Side-chain requirements of a nanobody designed against LAMTOR5

The target was late endosomal/lysosomal adaptor and MAPK and MTOR activator 5 (LAMTOR5) from Neocallimastigaceae.

Target sequence: MENQFENTIQKYSSMEDVKGILVTDNNGLCLGCKGTINSNKAAYVSSLVNRAQSISLDNSKPTISIETDNTNFLISSENEIMVALAKQKMNN

Starting nanobody, numbered sequentially along the chain: QVQLVESGGGVVQPGRSLRLSCAASGSTSSIYNMGWYRQAPGKQRELVASIYISDGGINYADSVKGRFTISRDNSKNTMYLQMNSLKPEDTAVYYCYAVVILSKTSNFLRLRLYWGQGTQVTVSS

The two are predicted to dock like this:
């Protein structure tokens, strides 16, 4: 678990537009966070993915993007972990 | 496009009640999730309560369980937060939010977050 978190953080921290990273398991346990996303968002992230899975025809966990005025969030899951990225919008 | 308008905030004494309303207009048929956040001065915005439209699932923050009730009137596209047994710690600006589905495929769910302007709740003697 620690090695998966460290590998995930290494993978994404080199991306220039990423301002925050949150990694959680399927039950909403925060495995780690960095930047603009707090660990207290872990339960919300897991809930979003799990409910999106429940409405898919093949019971798969889709990639989720959430657009806000200032930030785009991208949430994906693989191997029983979920990664949420906060990406800063360019030029307003 | 969804617009959200909050109402019902005010100043009350501890132990009293308030009922907040959030009226949604625009493309409301594609709402995925709605709820309330609050923000006290100097603190981060925190989730208070949420409701999922598809199955009616409801979540509350631990600090408000048993005192606050979220509900929705489908005929009016209005969500409510009944706040009983208010405490000074509940003092904050309360924001309603809505998460709207922009598009959905088997692999990808695109959502958009909309916020209201906020309504002040102050609990003090």
């Amino acid at each position: 678990m620690e090695n998966q978190f460290e590998n995930t953080i290494q993978k994404y921290s080199s991306m220039e537009d990423v301002k925050g990273i949150l990694v959680t398991d399927n039950n909403g346990l925060c495995l780690g966070c960095k930047g603009t996303i707090n660990s207290n968002k872990a339960a919300y992230v897991s809930s979003l993915v799990n409910r999106a899975q429940s409405i898919s025809l093949d019971n798969s966990k889709p990639t989720i993007s959430i657009e806000t005025d200032n930030t785009n969030f991208l949430i994906s899951s693989e191997n029983e972990i979920m990664v949420a990225l906060a990406k800063q919008k360019m030029n307003n | 496009q969804v617009q959200l308008v909050e109402s019902g905030g005010g100043v009350v004494q501890p132990g009293r009640s308030l009922r907040l309303s959030c009226a949604a207009s625009g493309s409301t048929s594609s709402i995925y999730n709605m709820g309330w956040y609050r923000q006290a001065p100097g603190k981060q915005r925190e989730l208070v309560a949420s409701i999922y439209i598809s199955d009616g699932g409801i979540n509350y923050a631990d600090s408000v369980k048993g005192r606050f009730t979220i509900s929705r009137d489908n005929s009016k596209n209005t969500m409510y937060l009944q706040m009983n047994s208010l405490k000074p710690e509940d003092t904050a600006v309360y924001y309603c939010y809505a998460v709207v589905i922009l598009s959905k495929t088997s692999n990808f769910l695109r959502l958009r977050l909309y916020w209201g302007q906020g309504t002040q709740v102050t609990v003090s003697s």

All structures and effects on binding described here were predicted by computation, and none was measured in the laboratory.

In terms of predicted binding, the first trial, Y52R in the binder's CDR2, was a large step backward from the starting design. The tyrosine had donated or accepted a hydrogen bond at target S47 and rested against target R51, whereas the variant could not be placed reliably on the target. Arginine probably suffered both from lacking a ring and from bringing positive charge close to R51.

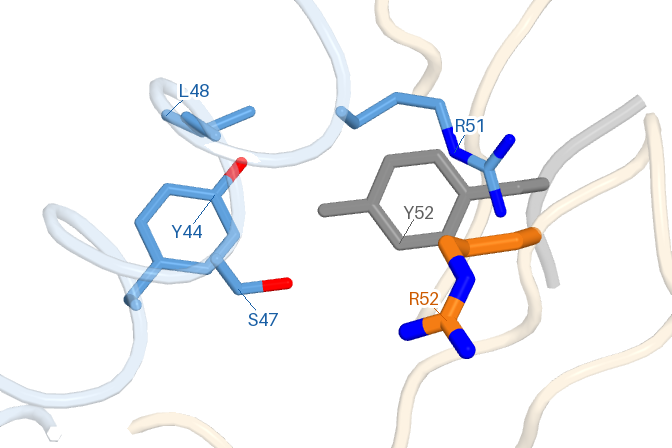
Y52R is shown with the old side chain in gray, the new one in orange and target residues Y44, S47, L48 and R51 in blue. The close-ups each come from a single predicted structure, whose polar contacts are dashed; only those that persist from model to model count as bonds in the text.

Following L111K in CDR3, the binder was predicted to bind much more weakly. The leucine had lain against target I64 and I66 while its backbone paired with target S65 and E67, as one strand pairs with another. No dependable complex emerged with lysine, which suggested that this hydrophobic patch could not accommodate a charge.

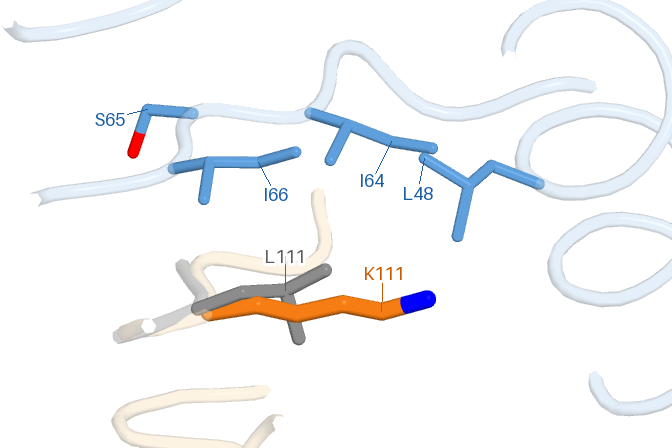
L111K is laid onto the earlier design's pose beside target L48, I64, S65 and I66.

For the L109N variant, modelled binding deteriorated sharply. This CDR3 leucine had contacted target I64 and made backbone hydrogen bonds with target T63 and S65, and its replacement left the binding mode uncertain. Asparagine offers the same backbone groups, so the pairing appeared to need support from a nonpolar side chain.

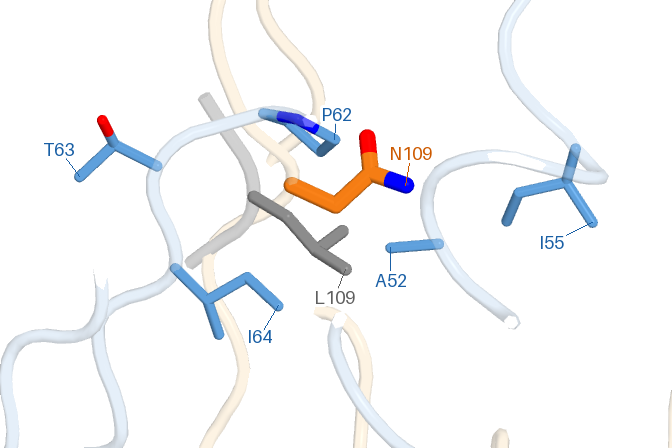
L109N is laid onto the earlier design's pose near target A52, I55, T63 and I64.

For Y32N in CDR1, predicted binding was lower. The tyrosine had leaned on target L48 and formed hydrogen bonds to the backbone of target L48 and A52. With asparagine the complex was poorly defined, perhaps because a short polar group could not cover this helical surface.

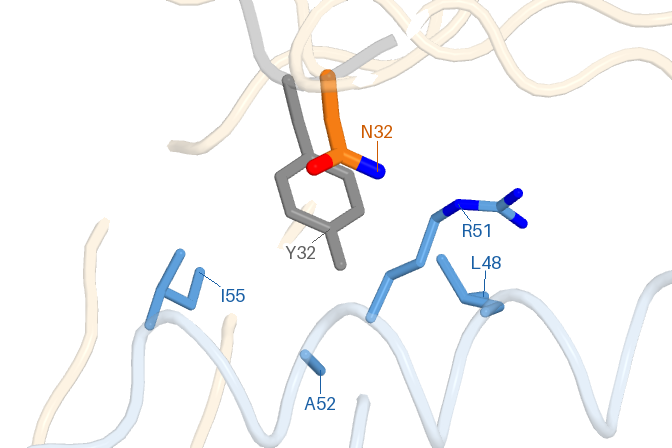
Y32N is shown beside target L48, R51, A52 and I55.

Introducing D55Q in CDR2 produced no real shift in predicted binding, and the starting design remained the running best. A salt bridge to target R51 gave way to a glancing contact. Meanwhile, binder Y32 reached target I55, binder Y52 reached target L48, and binder N59 gained a hydrogen bond to target S47. Either the salt bridge contributed little or these gains offset its loss.

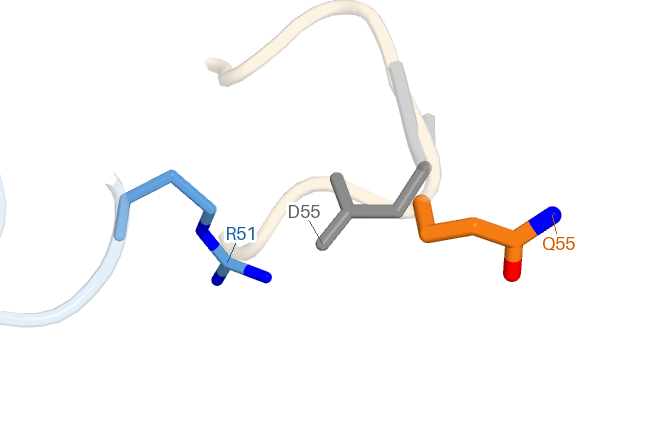
D55Q is shown beside target R51.

The binder with Y52W was predicted to outbind the running best by a wide margin, and the mutation was carried forward. Tryptophan gave up the hydrogen bond to target S47 but spread across target Y44, S47, L48 and R51. Its larger ring probably buried more of the helix, enough to outweigh that loss and those at binder R112, which no longer bonded to the backbone of target E67 or lay against target T68.

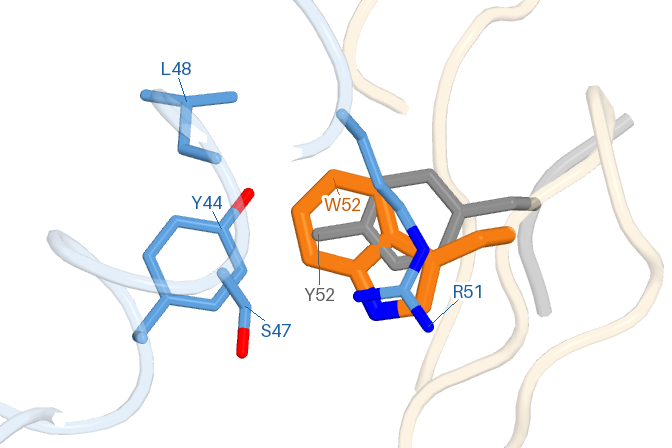
Y52W is shown with target Y44, S47, L48 and R51.

In terms of predicted binding, S54V in the binder's CDR2 was an improvement over the running best, and it was retained. Serine had only grazed target R51 and I55, whereas valine settled against both. A small, branched hydrocarbon plausibly suited the isoleucine and the aliphatic stem of the arginine.

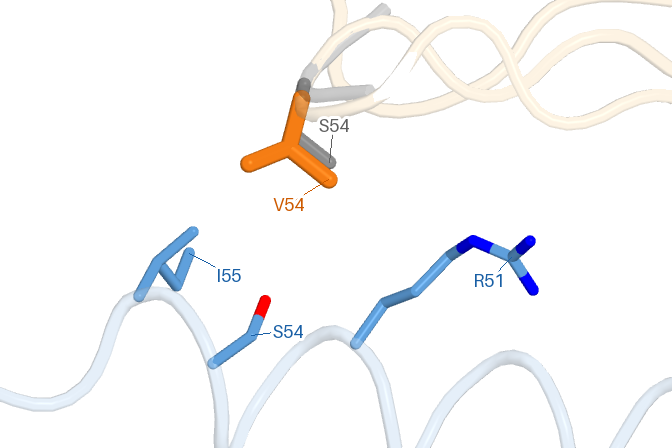
Binder S54V is shown with the target's R51, S54 and I55.

Following D55W, the binder was expected to bind far more weakly. The aspartate's salt bridge to target R51 was removed, and no trustworthy arrangement of the complex was found. Since glutamine had been tolerated here, the bulk or hydrophobicity of tryptophan was a likelier cause than the missing charge.

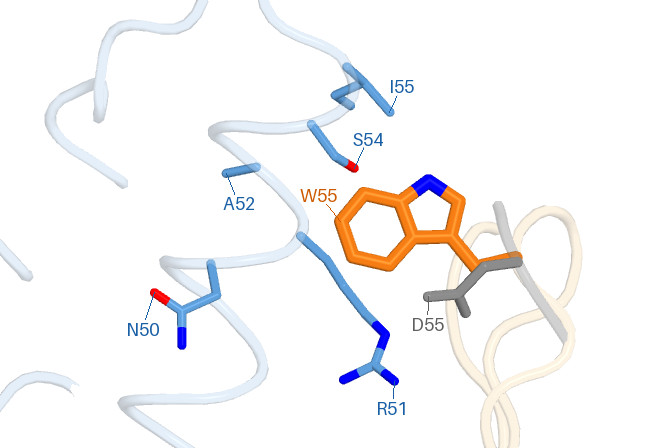
D55W is laid onto the earlier design's pose near target N50, R51, S54 and I55.

For the V54W variant, computed binding deteriorated. Tryptophan kept the valine's contact with target I55 but lost that with target R51. Taken with the serine result, this suggested a site suited to a compact nonpolar group that could touch both residues.

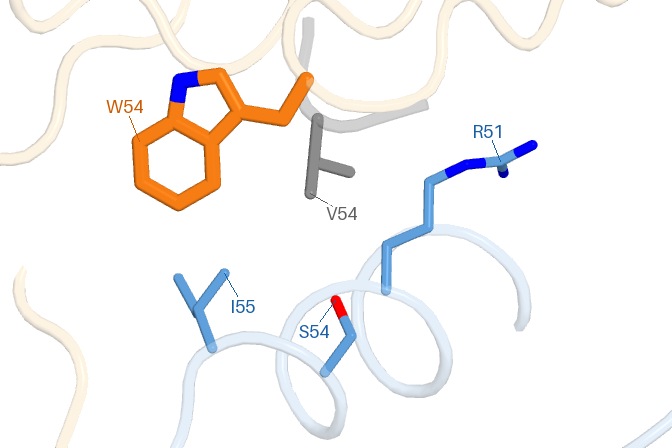
Binder V54W is shown with the target's R51, S54 and I55.

For K104R in CDR3, predicted binding was steady, and lysine was kept. Both side chains merely brushed target I55, so exchanging one long cation for another changed little locally. Binder L111 lost a contact with target L48 at no evident cost.

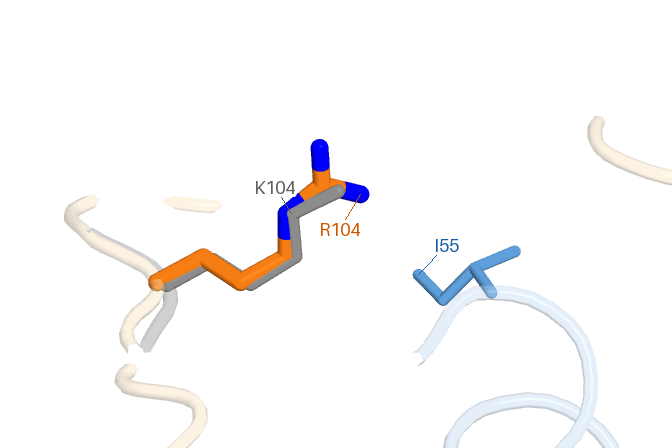
K104R is shown beside target I55.

Introducing Y32F improved predicted binding, and the mutation joined Y52W/S54V in the running best. Removing the hydroxyl eliminated the hydrogen bonds to the backbone of target L48 and A52, but the ring stayed against target L48 and R51 and now also met I55. Binder L109 lost its contact with target I64. The site seemed to prefer a wholly nonpolar ring, perhaps because the hydroxyl's bonds had not repaid the cost of taking it out of water.

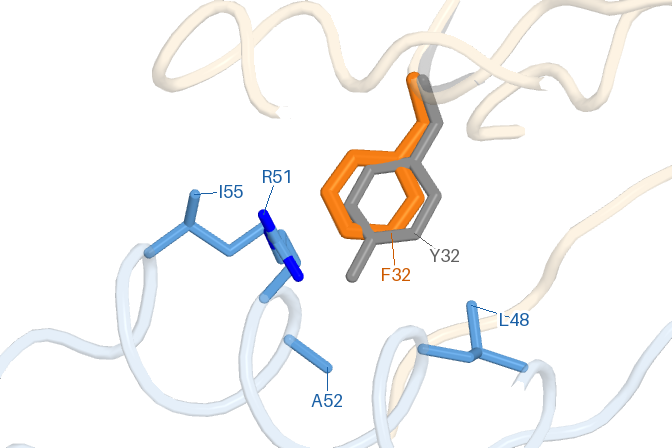
Y32F is shown with target L48, R51, A52 and I55.

The binder with G57D roughly matched the running best in predicted binding and was not adopted. Glycine at this CDR2 position had scarcely reached target R51, whereas aspartate lay against it and formed a salt bridge. The backbone of binder S106 also gained a hydrogen bond to target S60. The new ion pair may have added little because binder D55 already offered R51 a partner.

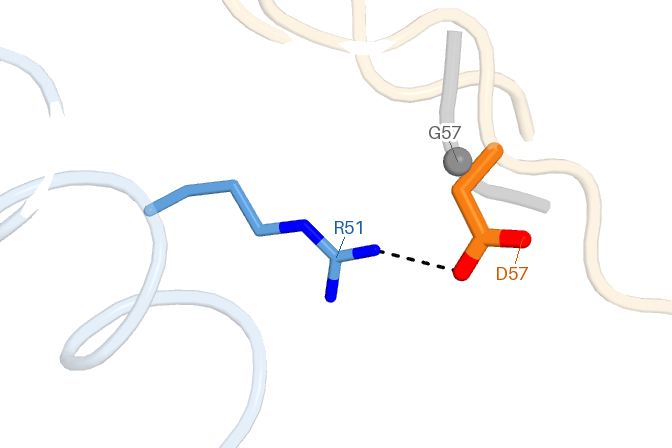
G57D is shown beside target R51.

In terms of modelled binding, F32V was a step backward from the running best. Where phenylalanine had covered target L48, R51 and I55, valine only skimmed I55, and binder V54 and K104 also lost their packing against that residue. Hydrophobicity alone therefore seemed insufficient without the reach of the ring.

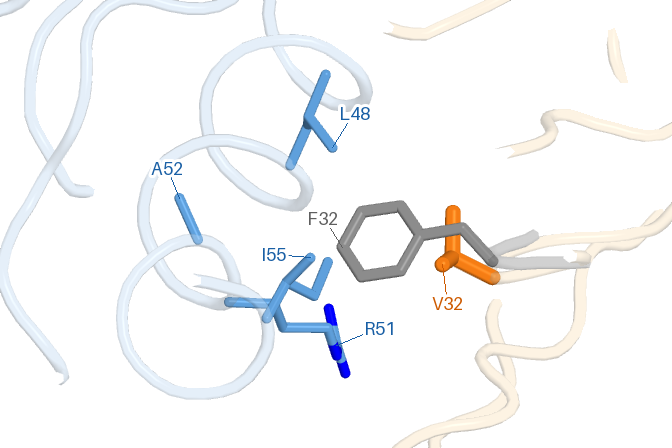
F32V is shown with target L48, R51, A52 and I55.

Following F108P in CDR3, the binder was predicted to bind more weakly. Proline kept the contact with target T63 but not that with target S65. In addition, binder N107 lost its backbone pairing with T63, and binder K104 no longer rested on target I55. Proline restricts backbone geometry and may have distorted the paired strand.

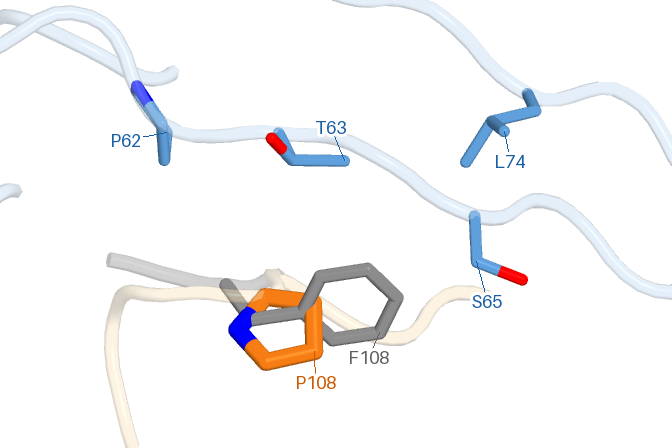
F108P is shown with target P62, T63, S65 and L74.

For the R112Y variant in CDR3, predicted binding deteriorated. Arginine had formed a salt bridge with target D69 and a hydrogen bond to the backbone of target T68. Tyrosine preserved the packing against target E67 but replaced those two interactions with a hydrogen bond to D69. They were apparently worth more than any relief from removing a positive charge near target K89.

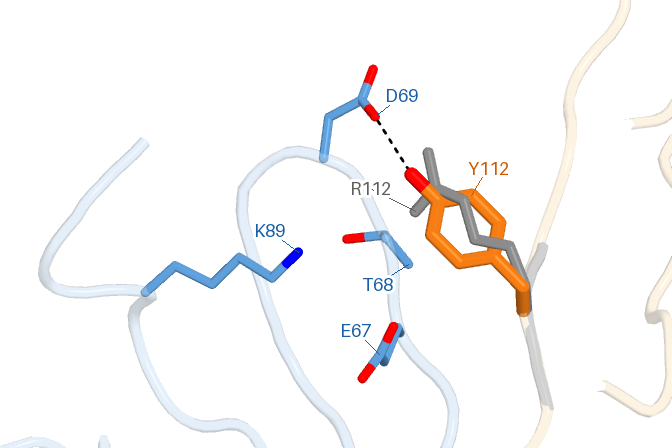
R112Y is shown with target E67, T68, D69 and K89.

For N33R in CDR1, computed binding was lower. Both residues lay against target Y44, but only asparagine formed a hydrogen bond with it, probably because the short amide placed its polar atoms at a suitable distance. A new hydrogen bond from the backbone of binder S106 to target S60 did not compensate.

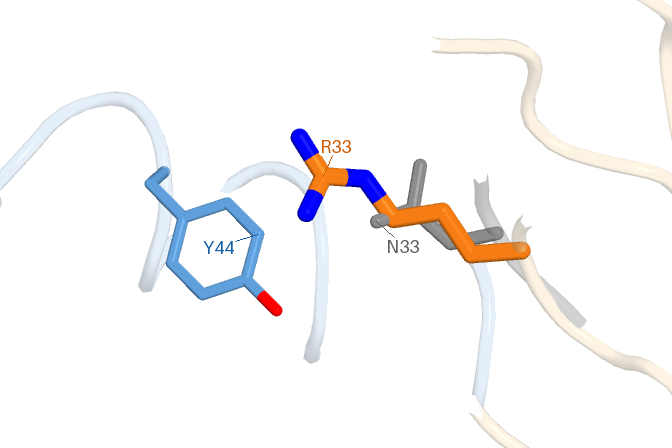
N33R is shown beside target Y44.

Introducing F108W brought no appreciable shift in predicted binding, so phenylalanine stayed. Tryptophan remained on target T63 and exchanged target S65 for L74. The S65 contact thus appeared replaceable, consistent with a backbone explanation for the proline result.

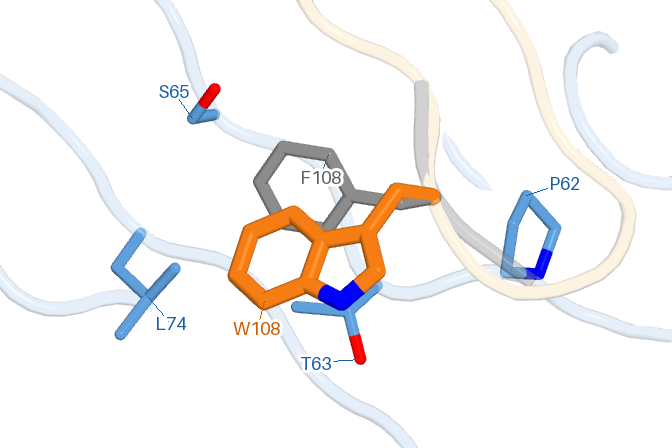
F108W is shown with target P62, T63, S65 and L74.

The binder with F32G underperformed the running best in predicted binding. Glycine made no persistent contact where the ring had met target L48, R51 and I55. Although binder S106 gained a backbone hydrogen bond to target S60 and binder L109 regained target I64, the result again pointed to a need for a large ring at this position.

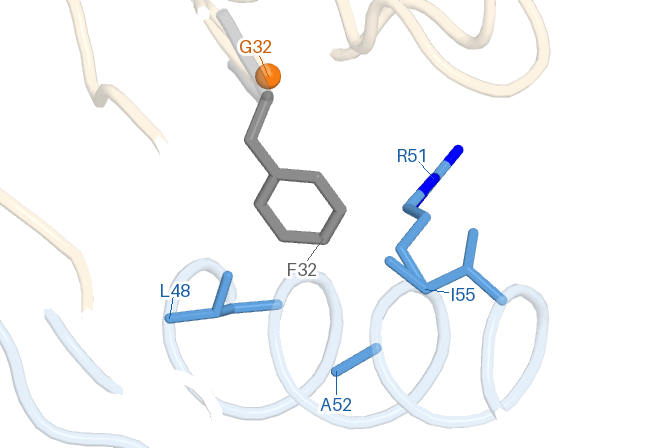
F32G is shown with target L48, R51, A52 and I55.

The best design overall carried Y32F/Y52W/S54V. It was predicted to bind far better than the starting nanobody, and its interface was modelled with confidence.

Final sequence: QVQLVESGGGVVQPGRSLRLSCAASGSTSSIFNMGWYRQAPGKQRELVASIWIVDGGINYADSVKGRFTISRDNSKNTMYLQMNSLKPEDTAVYYCYAVVILSKTSNFLRLRLYWGQGTQVTVSS

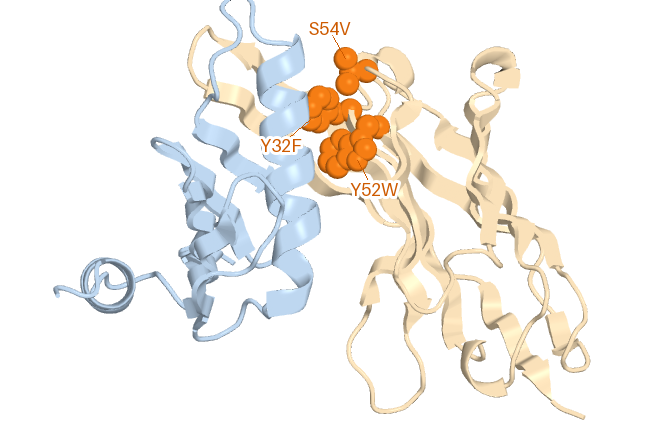
The final complex is shown with the target in pale blue, the binder in pale orange and the side chains that differ from the start as orange spheres.

Taken together, the predictions favored a binder that engaged two surfaces of the target. On the helical face running from target Y44 to I55, they favored nonpolar side chains sized to each site: phenylalanine at binder position 32, tryptophan at 52 and the compact valine at 54. Binder N33, with its hydrogen bond to target Y44, was preferred to arginine, while binder position 55 accepted either aspartate or glutamine. Along the target strand from T63 to E67, they favored backbone pairing by CDR3, supported by leucines at binder positions 109 and 111, an aromatic residue at 108, and an arginine at 112 that reached target D69.

The predictions disfavored charged or polar replacements for those leucines, proline within the paired segment and tyrosine at binder position 112. They also disfavored smaller residues at binder position 32, arginine at 52, and tryptophan at 54 or 55. Around target R51, well-fitted packing improved predicted binding, whereas an added salt bridge did not.